Target, ribosome-binding factor A from Bacteroidota: METKRQQKVARLLQKELAEIFQNETHLTSNQDLITVTQVNISKDLSVVRVFLSIFSTKDKMLTLNLINDKKKEIRFKLGQRIKNQLRAVPELIFYLDDTLDHLENIDNLLKK

Starting nanobody, numbered sequentially along its chain: EVQLVESGGGLVQPGGSLTLSCAASGSISSMNIMAWYRQAPGKKRELVAGINSGGRTLYMDSVKGRFTISRDNAKNSVYLQMNSLRAEDTAVYYCAAERVSPKVKLYWGQGTLVTVSS

This is the structural model for those sequences.
């Protein structure tokens, strides 16, 4: 169960990571839009699990691999953004969130 | 909940233009990505164009330079300007919107048919 501090930090990290992906076009190709759908922070605030929805005309796994290749740069940019709010920058773990692909099936909409 | 309604489809000759519109029935202030998809008969649905809340866009290669996605948050709407239409653009076009907060959810419209035929 998350504490109020964990919840506050998670909201902060989700916002700041979303802005990094929105503003830093070099982190992926020009053919990707990234959404941070969920952030889970550990109790000691040392590790954050970041769930990403990827809108891409290409293979989403390629985009995730590009993001993982730039993990250190992303962590550095996050650190610059949160330096006045947290004493240490958490380690980042990125996951593909494919829940959106399954929530509303286009086939159901076509049954009319 | 948000409902999306597409309009603007129809029959058009090759080289013609259409503007597709997608109106949301509720607030889109929490929507991050809005997108257009299309599905031709017998083919898989494909992402055509997307736009995020900051205005960054993406396009599939075959429509780049011909189609333009835009959004108007004040009108709760997203648009697809389709120029220089080709027969291969014939499909049902679907509007999609991604809400992230409070829960992640993807909303879909019912679709609007675009037919490009001589």

All structures and binding outcomes here are computed predictions, not measurements.

True or false: with Glu98 to Lys, Val104 to Ile and Leu106 to Tyr, the binder holds the target less well. True, predicted binding is far worse. In the starting design's CDR3 loop, Glu98 hydrogen-bonds to target Thr35 and Ser53, and all three residues rest against target Leu100. Lysine cannot accept hydrogen bonds as glutamate does, which may matter, but the mutant has no reliable bound structure to check. The starting design remains the current lead.

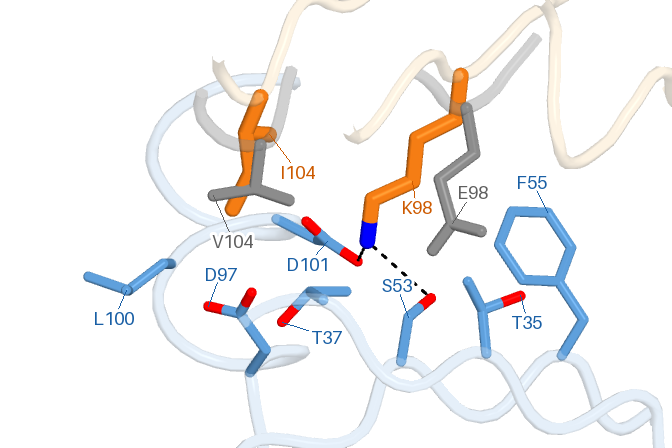
Glu98 to Lys and Val104 to Ile, with old side chains gray, new ones orange, and target residues, including Thr35, Ser53 and Leu100, blue. These views use one predicted model apiece and draw its polar contacts as dashes; the text follows the consensus of the predictions, so the two can differ.

How does binding shift, if at all, with Ile33 to Val, Gly50 to Pro and Tyr59 to Met? It is predicted to fall steeply. Binder Ile33 lies against target Leu33 and Phe55, while Gly50 and Tyr59 only graze the target. The mutant cannot be placed with confidence. Proline may distort the start of CDR2, though no edit is isolated here.

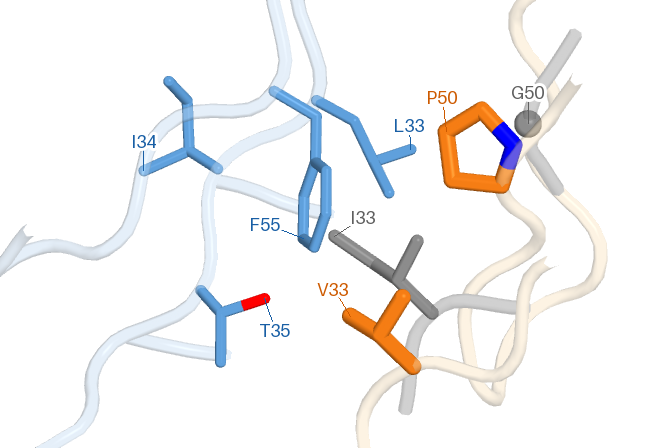
Ile33 to Val and Gly50 to Pro near target Leu33 and Phe55.

Would Ile51 to Tyr, Ser53 to Leu and Arg56 to Asn give a firmer hold? No, the modelled hold is about the same. Arg56 meets target Thr25 and Leu33 and hydrogen-bonds to the backbone of target Ser29 and Asp32. Asparagine bonds to the backbone of target Gln22 instead, perhaps compensating. The other two positions make little contact before or after.

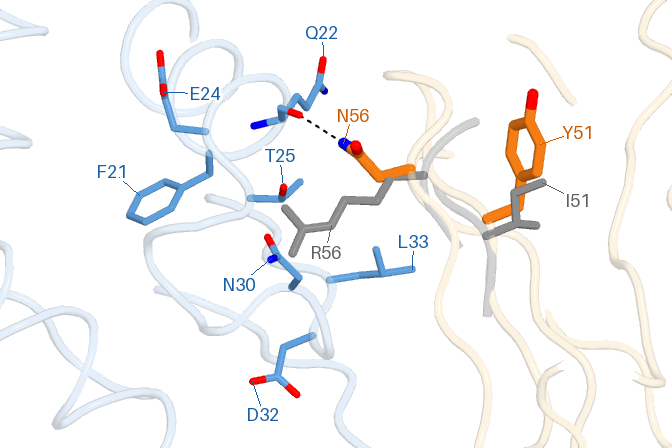
Arg56 to Asn and Ile51 to Tyr with target Gln22, Thr25, Asp32 and Leu33.

Would Gly54 to Ser help or hurt? Neither, according to the prediction. Both residues merely brush target Gln22 from CDR2, so the added hydroxyl seems to find little to do.

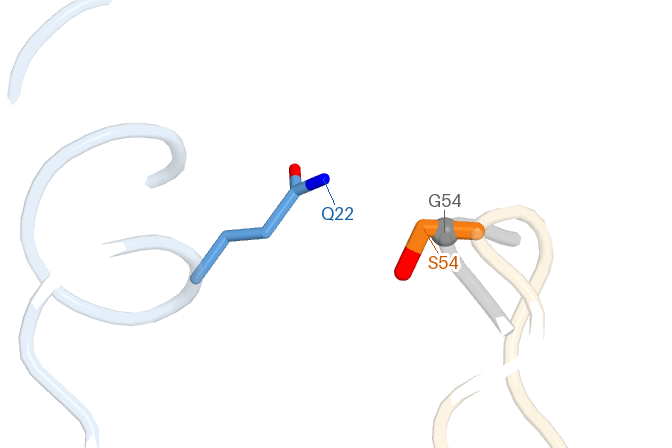
Gly54 to Ser beside target Gln22.

Does a mutant with Leu58 to Ile, Glu98 to Lys and Leu106 to Tyr bind better or worse than the current lead? Far worse, as computed, with no dependable placement on the target. Binder Leu58 normally nestles among target Gln31, Asp32, Leu33 and Phe55. The two CDR3 edits also appear in the first mutant, which casts suspicion on them and leaves isoleucine's effect open.

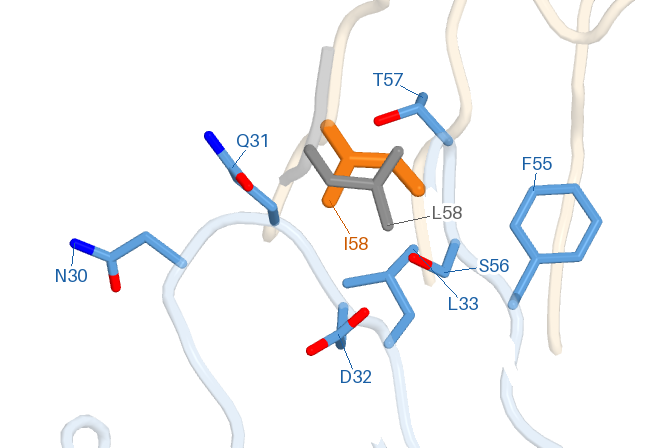
Leu58 to Ile among target Gln31, Asp32, Leu33 and Phe55.

True or false: Leu58 to His weakens binding. True, the predicted loss is large, and no convincing complex emerges. This lone edit marks binder position 58 as sensitive. A flat, polar ring probably fits poorly where leucine meets the nonpolar side chains of target Leu33 and Phe55.

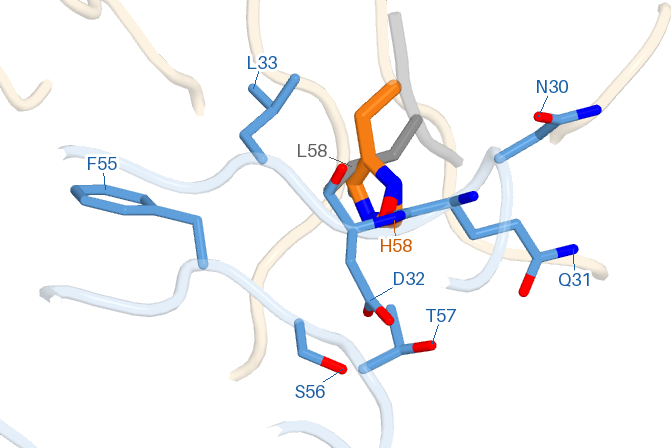
Leu58 to His with target Gln31, Leu33 and Phe55.

If the binder carried Arg56 to Leu, Glu98 to Thr and Val100 to Thr, would it hold on more firmly? No, less firmly in the prediction. Leu56 still meets target Thr25 and Leu33 but cannot make arginine's hydrogen bonds. The shorter Thr98 keeps target Phe55 while losing the bonds to target Thr35 and Ser53, and Thr100 only skims target Thr35, where valine sits snugly. The lost hydrogen bonds plausibly contribute.

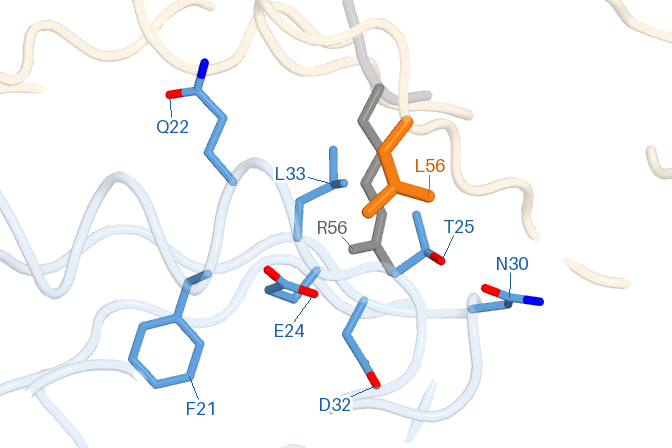
Arg56 to Leu near target Thr25, Asp32 and Leu33.

Does Lys105 to Arg help or hurt the interaction? Neither, really: computed binding is about level. The positive charge is kept, and a glancing contact with target Leu100 merely extends to target Leu103.

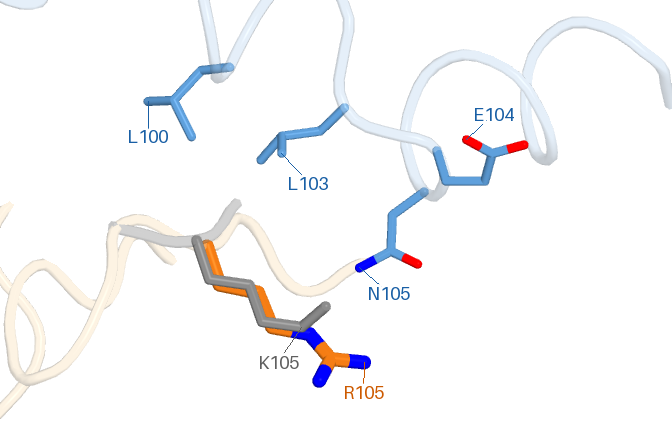
Lys105 to Arg near target Leu100 and Leu103.

Suppose you order the mutant with Ser53 to Gln and Tyr59 to Phe: should you expect better or worse binding? Better, by prediction, and it becomes the current lead. Gln53 loses serine's faint contact with target Gln22. Phe59, lacking the hydroxyl, still brushes target Thr57 but no longer target Gln31. These marginal contacts do not explain the gain, and neither edit can be credited alone.

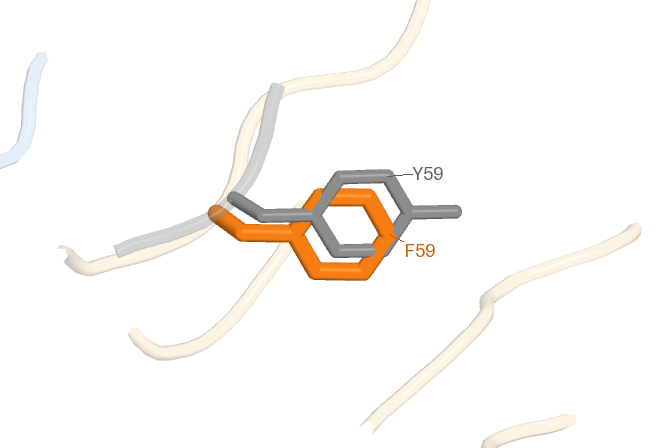
Tyr59 to Phe, with no target residue close enough to draw.

Which way, if any, does binding move with Ala35 to Arg, Asn52 to Val and Leu106 to Val? Sharply downward in the prediction, leaving no trustworthy bound structure. Binder Ala35 and Leu106 lightly touch target Phe55, and Asn52 leans on target Leu33. A long, charged arginine might crowd this nonpolar patch, but the other edits could share the blame.

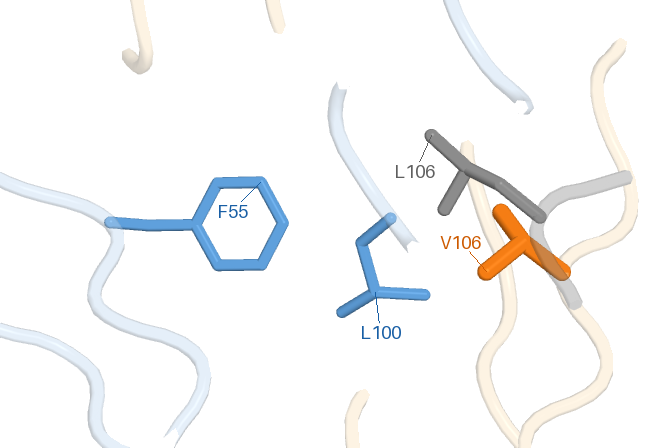
Leu106 to Val with target Phe55 and Leu100.

True or false: with Ile33 to Val alone, the binder falls behind the current lead. False, predicted binding improves, and the edit is carried forward. Valine, one carbon smaller, keeps this CDR1 position against target Leu33 and Phe55. Elsewhere, binder Asn32, Val100 and Val104 gain packing with target Thr35, Thr37 and Asp97 respectively, while Arg56 loses its bond to target Ser29 and Glu98 lets go of target Thr35. The smaller residue may let the loops settle differently. The second mutant's loss now points toward Pro50 or Met59.

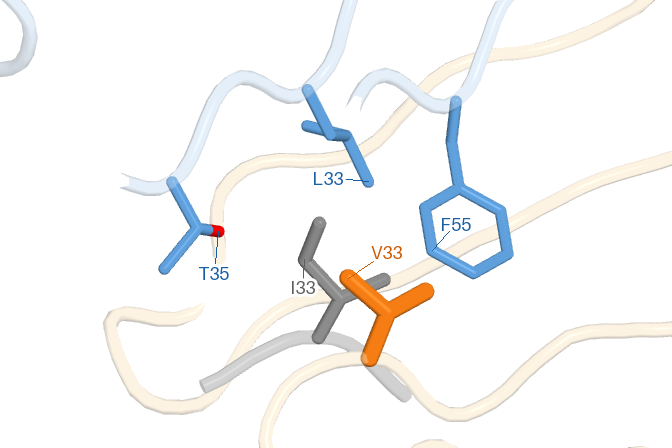
Ile33 to Val beside target Leu33, Thr35 and Phe55.

Can you tell how binding shifts with Arg56 to Leu and Leu58 to Glu? It drops a long way in the model, and the binder's placement becomes uncertain. In the current lead both positions contact target Leu33, and Leu58 also meets target Phe55. Burying a negative charge there is probably costly, although the edit at 56 may add to the damage.

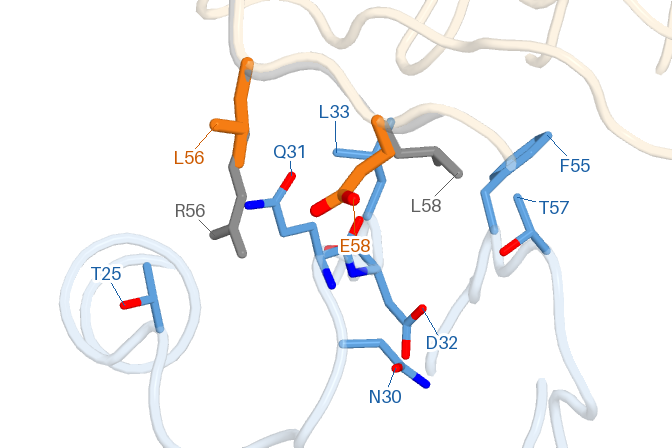
Leu58 to Glu and Arg56 to Leu, overlaid on the earlier design's pose, with target Thr25, Leu33 and Phe55.

Would the binder grip more firmly with Leu58 to Arg? No, its predicted grip is far weaker. Leucine's fit against target Gln31, Leu33, Phe55 and Thr57 gives way to no reliable arrangement. Arginine is probably too long or too highly charged for this site.

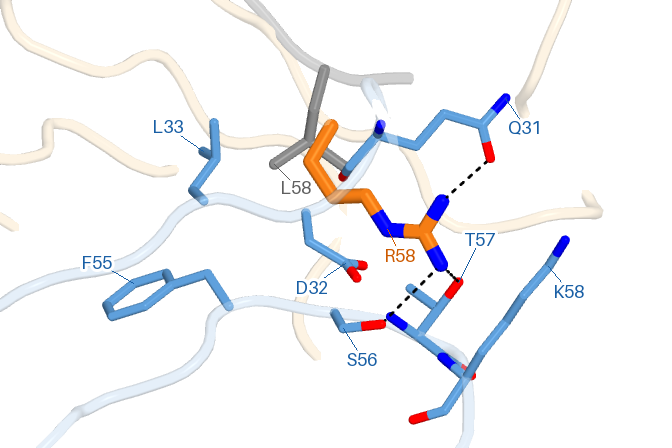
Leu58 to Arg among target Gln31, Leu33, Phe55 and Thr57.

Would Met31 to Phe, Phe59 to Tyr and Arg99 to Glu help or hurt? They are predicted to hurt. Binder positions 31 and 99 have no lasting target contact in either form, and Tyr59 regains a light touch on target Gln31. Among other shifts, Glu98 recovers its bond to target Thr35, while Leu58 and Val100 lose packing with target Thr57 and Thr37 respectively. Undoing Phe59 may matter, but the contacts give no clear cause.

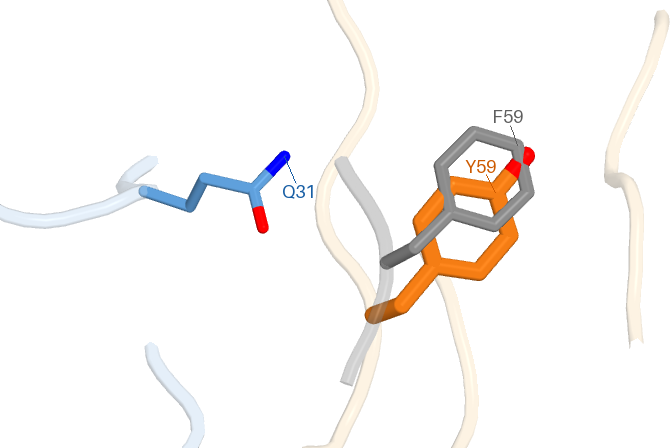
Phe59 to Tyr near target Gln31.

Is the Val104 to His mutant a better or worse binder than the current lead? Neither; it is expected to bind about equally. Valine touches target Thr37, Asp97 and Thr99, whereas histidine touches target Thr37 and Leu100. Binder Glu98 also switches its hydrogen bond from target Ser53 to Thr35. The exchanges appear to cancel, and valine stays.

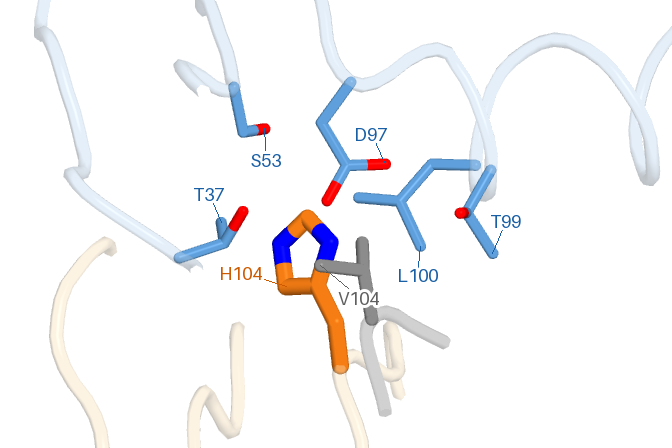
Val104 to His with target Thr37, Asp97, Thr99 and Leu100.

True or false: Leu58 to Asn with Glu98 to Leu reduces binding. True, modelled binding declines. Asn58 hydrogen-bonds to the backbone of target Gln31 and Phe55 but gives up packing against target Phe55 and Thr57. Leu98 lies against target Thr35, Phe55 and Leu100 but cannot bond to target Ser53. Binder Asn32 also loses its bond to target Thr35. The new contacts apparently do not repay the losses, though either edit could be responsible.

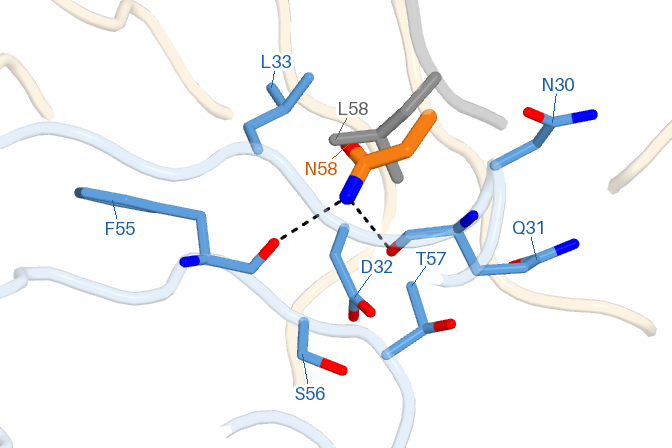
Leu58 to Asn with target Gln31, Leu33, Phe55 and Thr57.

What shift, if any, comes with Gly50 to Arg? A large downward one in predicted binding, with no credible complex. Glycine has no side chain and is already just within reach of target Leu33, so there is probably no room for arginine. This also fits the suspicion about Pro50.

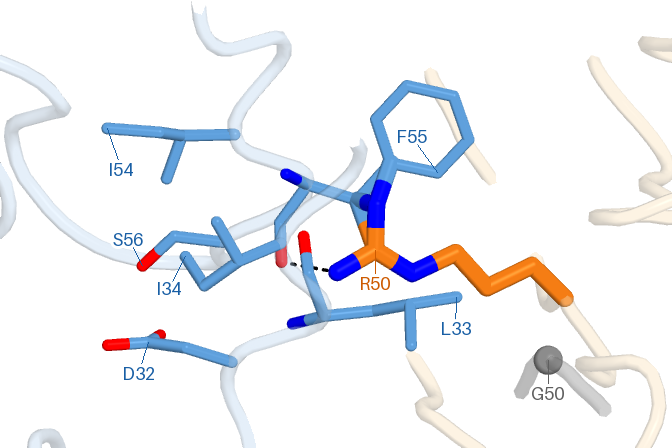
Gly50 to Arg near target Leu33 and Phe55.

Would Gly54 to Gln, Leu58 to Ile and Lys105 to Arg make the hold firmer? Yes, the predicted hold is firmer, and this mutant becomes the current lead. Isoleucine, nonpolar and the same size as leucine, keeps its contacts and adds target Asp32, while binder Asn52 gains packing against target Leu33. Gln54 and Arg105 only graze target Gln22 and Asp101 respectively. Isoleucine's different branching may improve the fit, but the credit belongs to the combination.

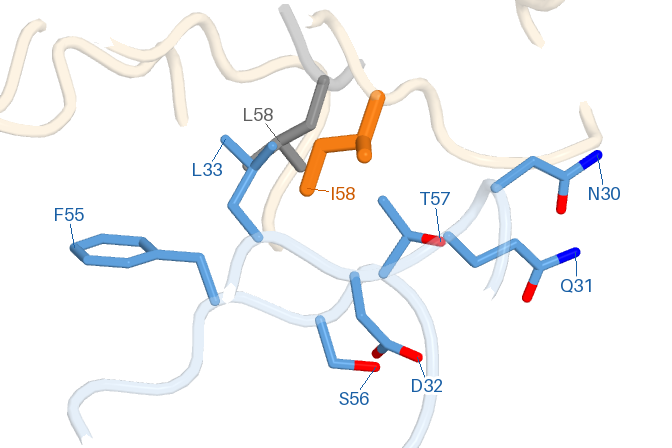
Leu58 to Ile with target Gln31, Asp32, Leu33, Phe55 and Thr57.

That mutant is the best design overall and is predicted to bind far better than the start. It carries Ile33 to Val, Ser53 to Gln, Gly54 to Gln, Leu58 to Ile, Tyr59 to Phe and Lys105 to Arg.

Final sequence: EVQLVESGGGLVQPGGSLTLSCAASGSISSMNVMAWYRQAPGKKRELVAGINQQGRTIFMDSVKGRFTISRDNAKNSVYLQMNSLRAEDTAVYYCAAERVSPKVRLYWGQGTLVTVSS

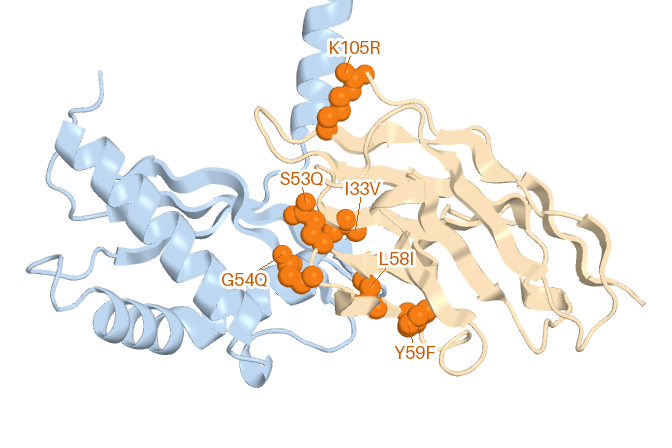
The final complex, with the target pale blue, the binder pale orange and side chains that differ from the start as orange spheres.

The predictions favor a binder that covers target Leu33 and Phe55 with modestly sized aliphatic side chains: valine at binder position 33 and isoleucine or leucine at 58, supported by framework Leu47. Polar links surround this patch in the final model. Binder Asn32 bonds to target Thr35, Glu98 to target Ser53, and the apparently more replaceable Arg56 to the backbone of target Asp32. Binder Asp61 bonds to target Gln31 and forms a salt bridge with target Lys58. In CDR3, Val100 and Val104 cover target Thr37, and Leu106 meets target Phe55 and Asp101.

The predictions also favor keeping glycine at binder position 50 and, less certainly, glutamate at 98, whose replacements all come with other edits. Binder positions 54, 104 and 105 tolerate the changes tried. The clearest things to avoid are arginine at 50 and histidine or arginine at 58, and probably any other polar or charged side chain at 58, facing target Leu33 and Phe55.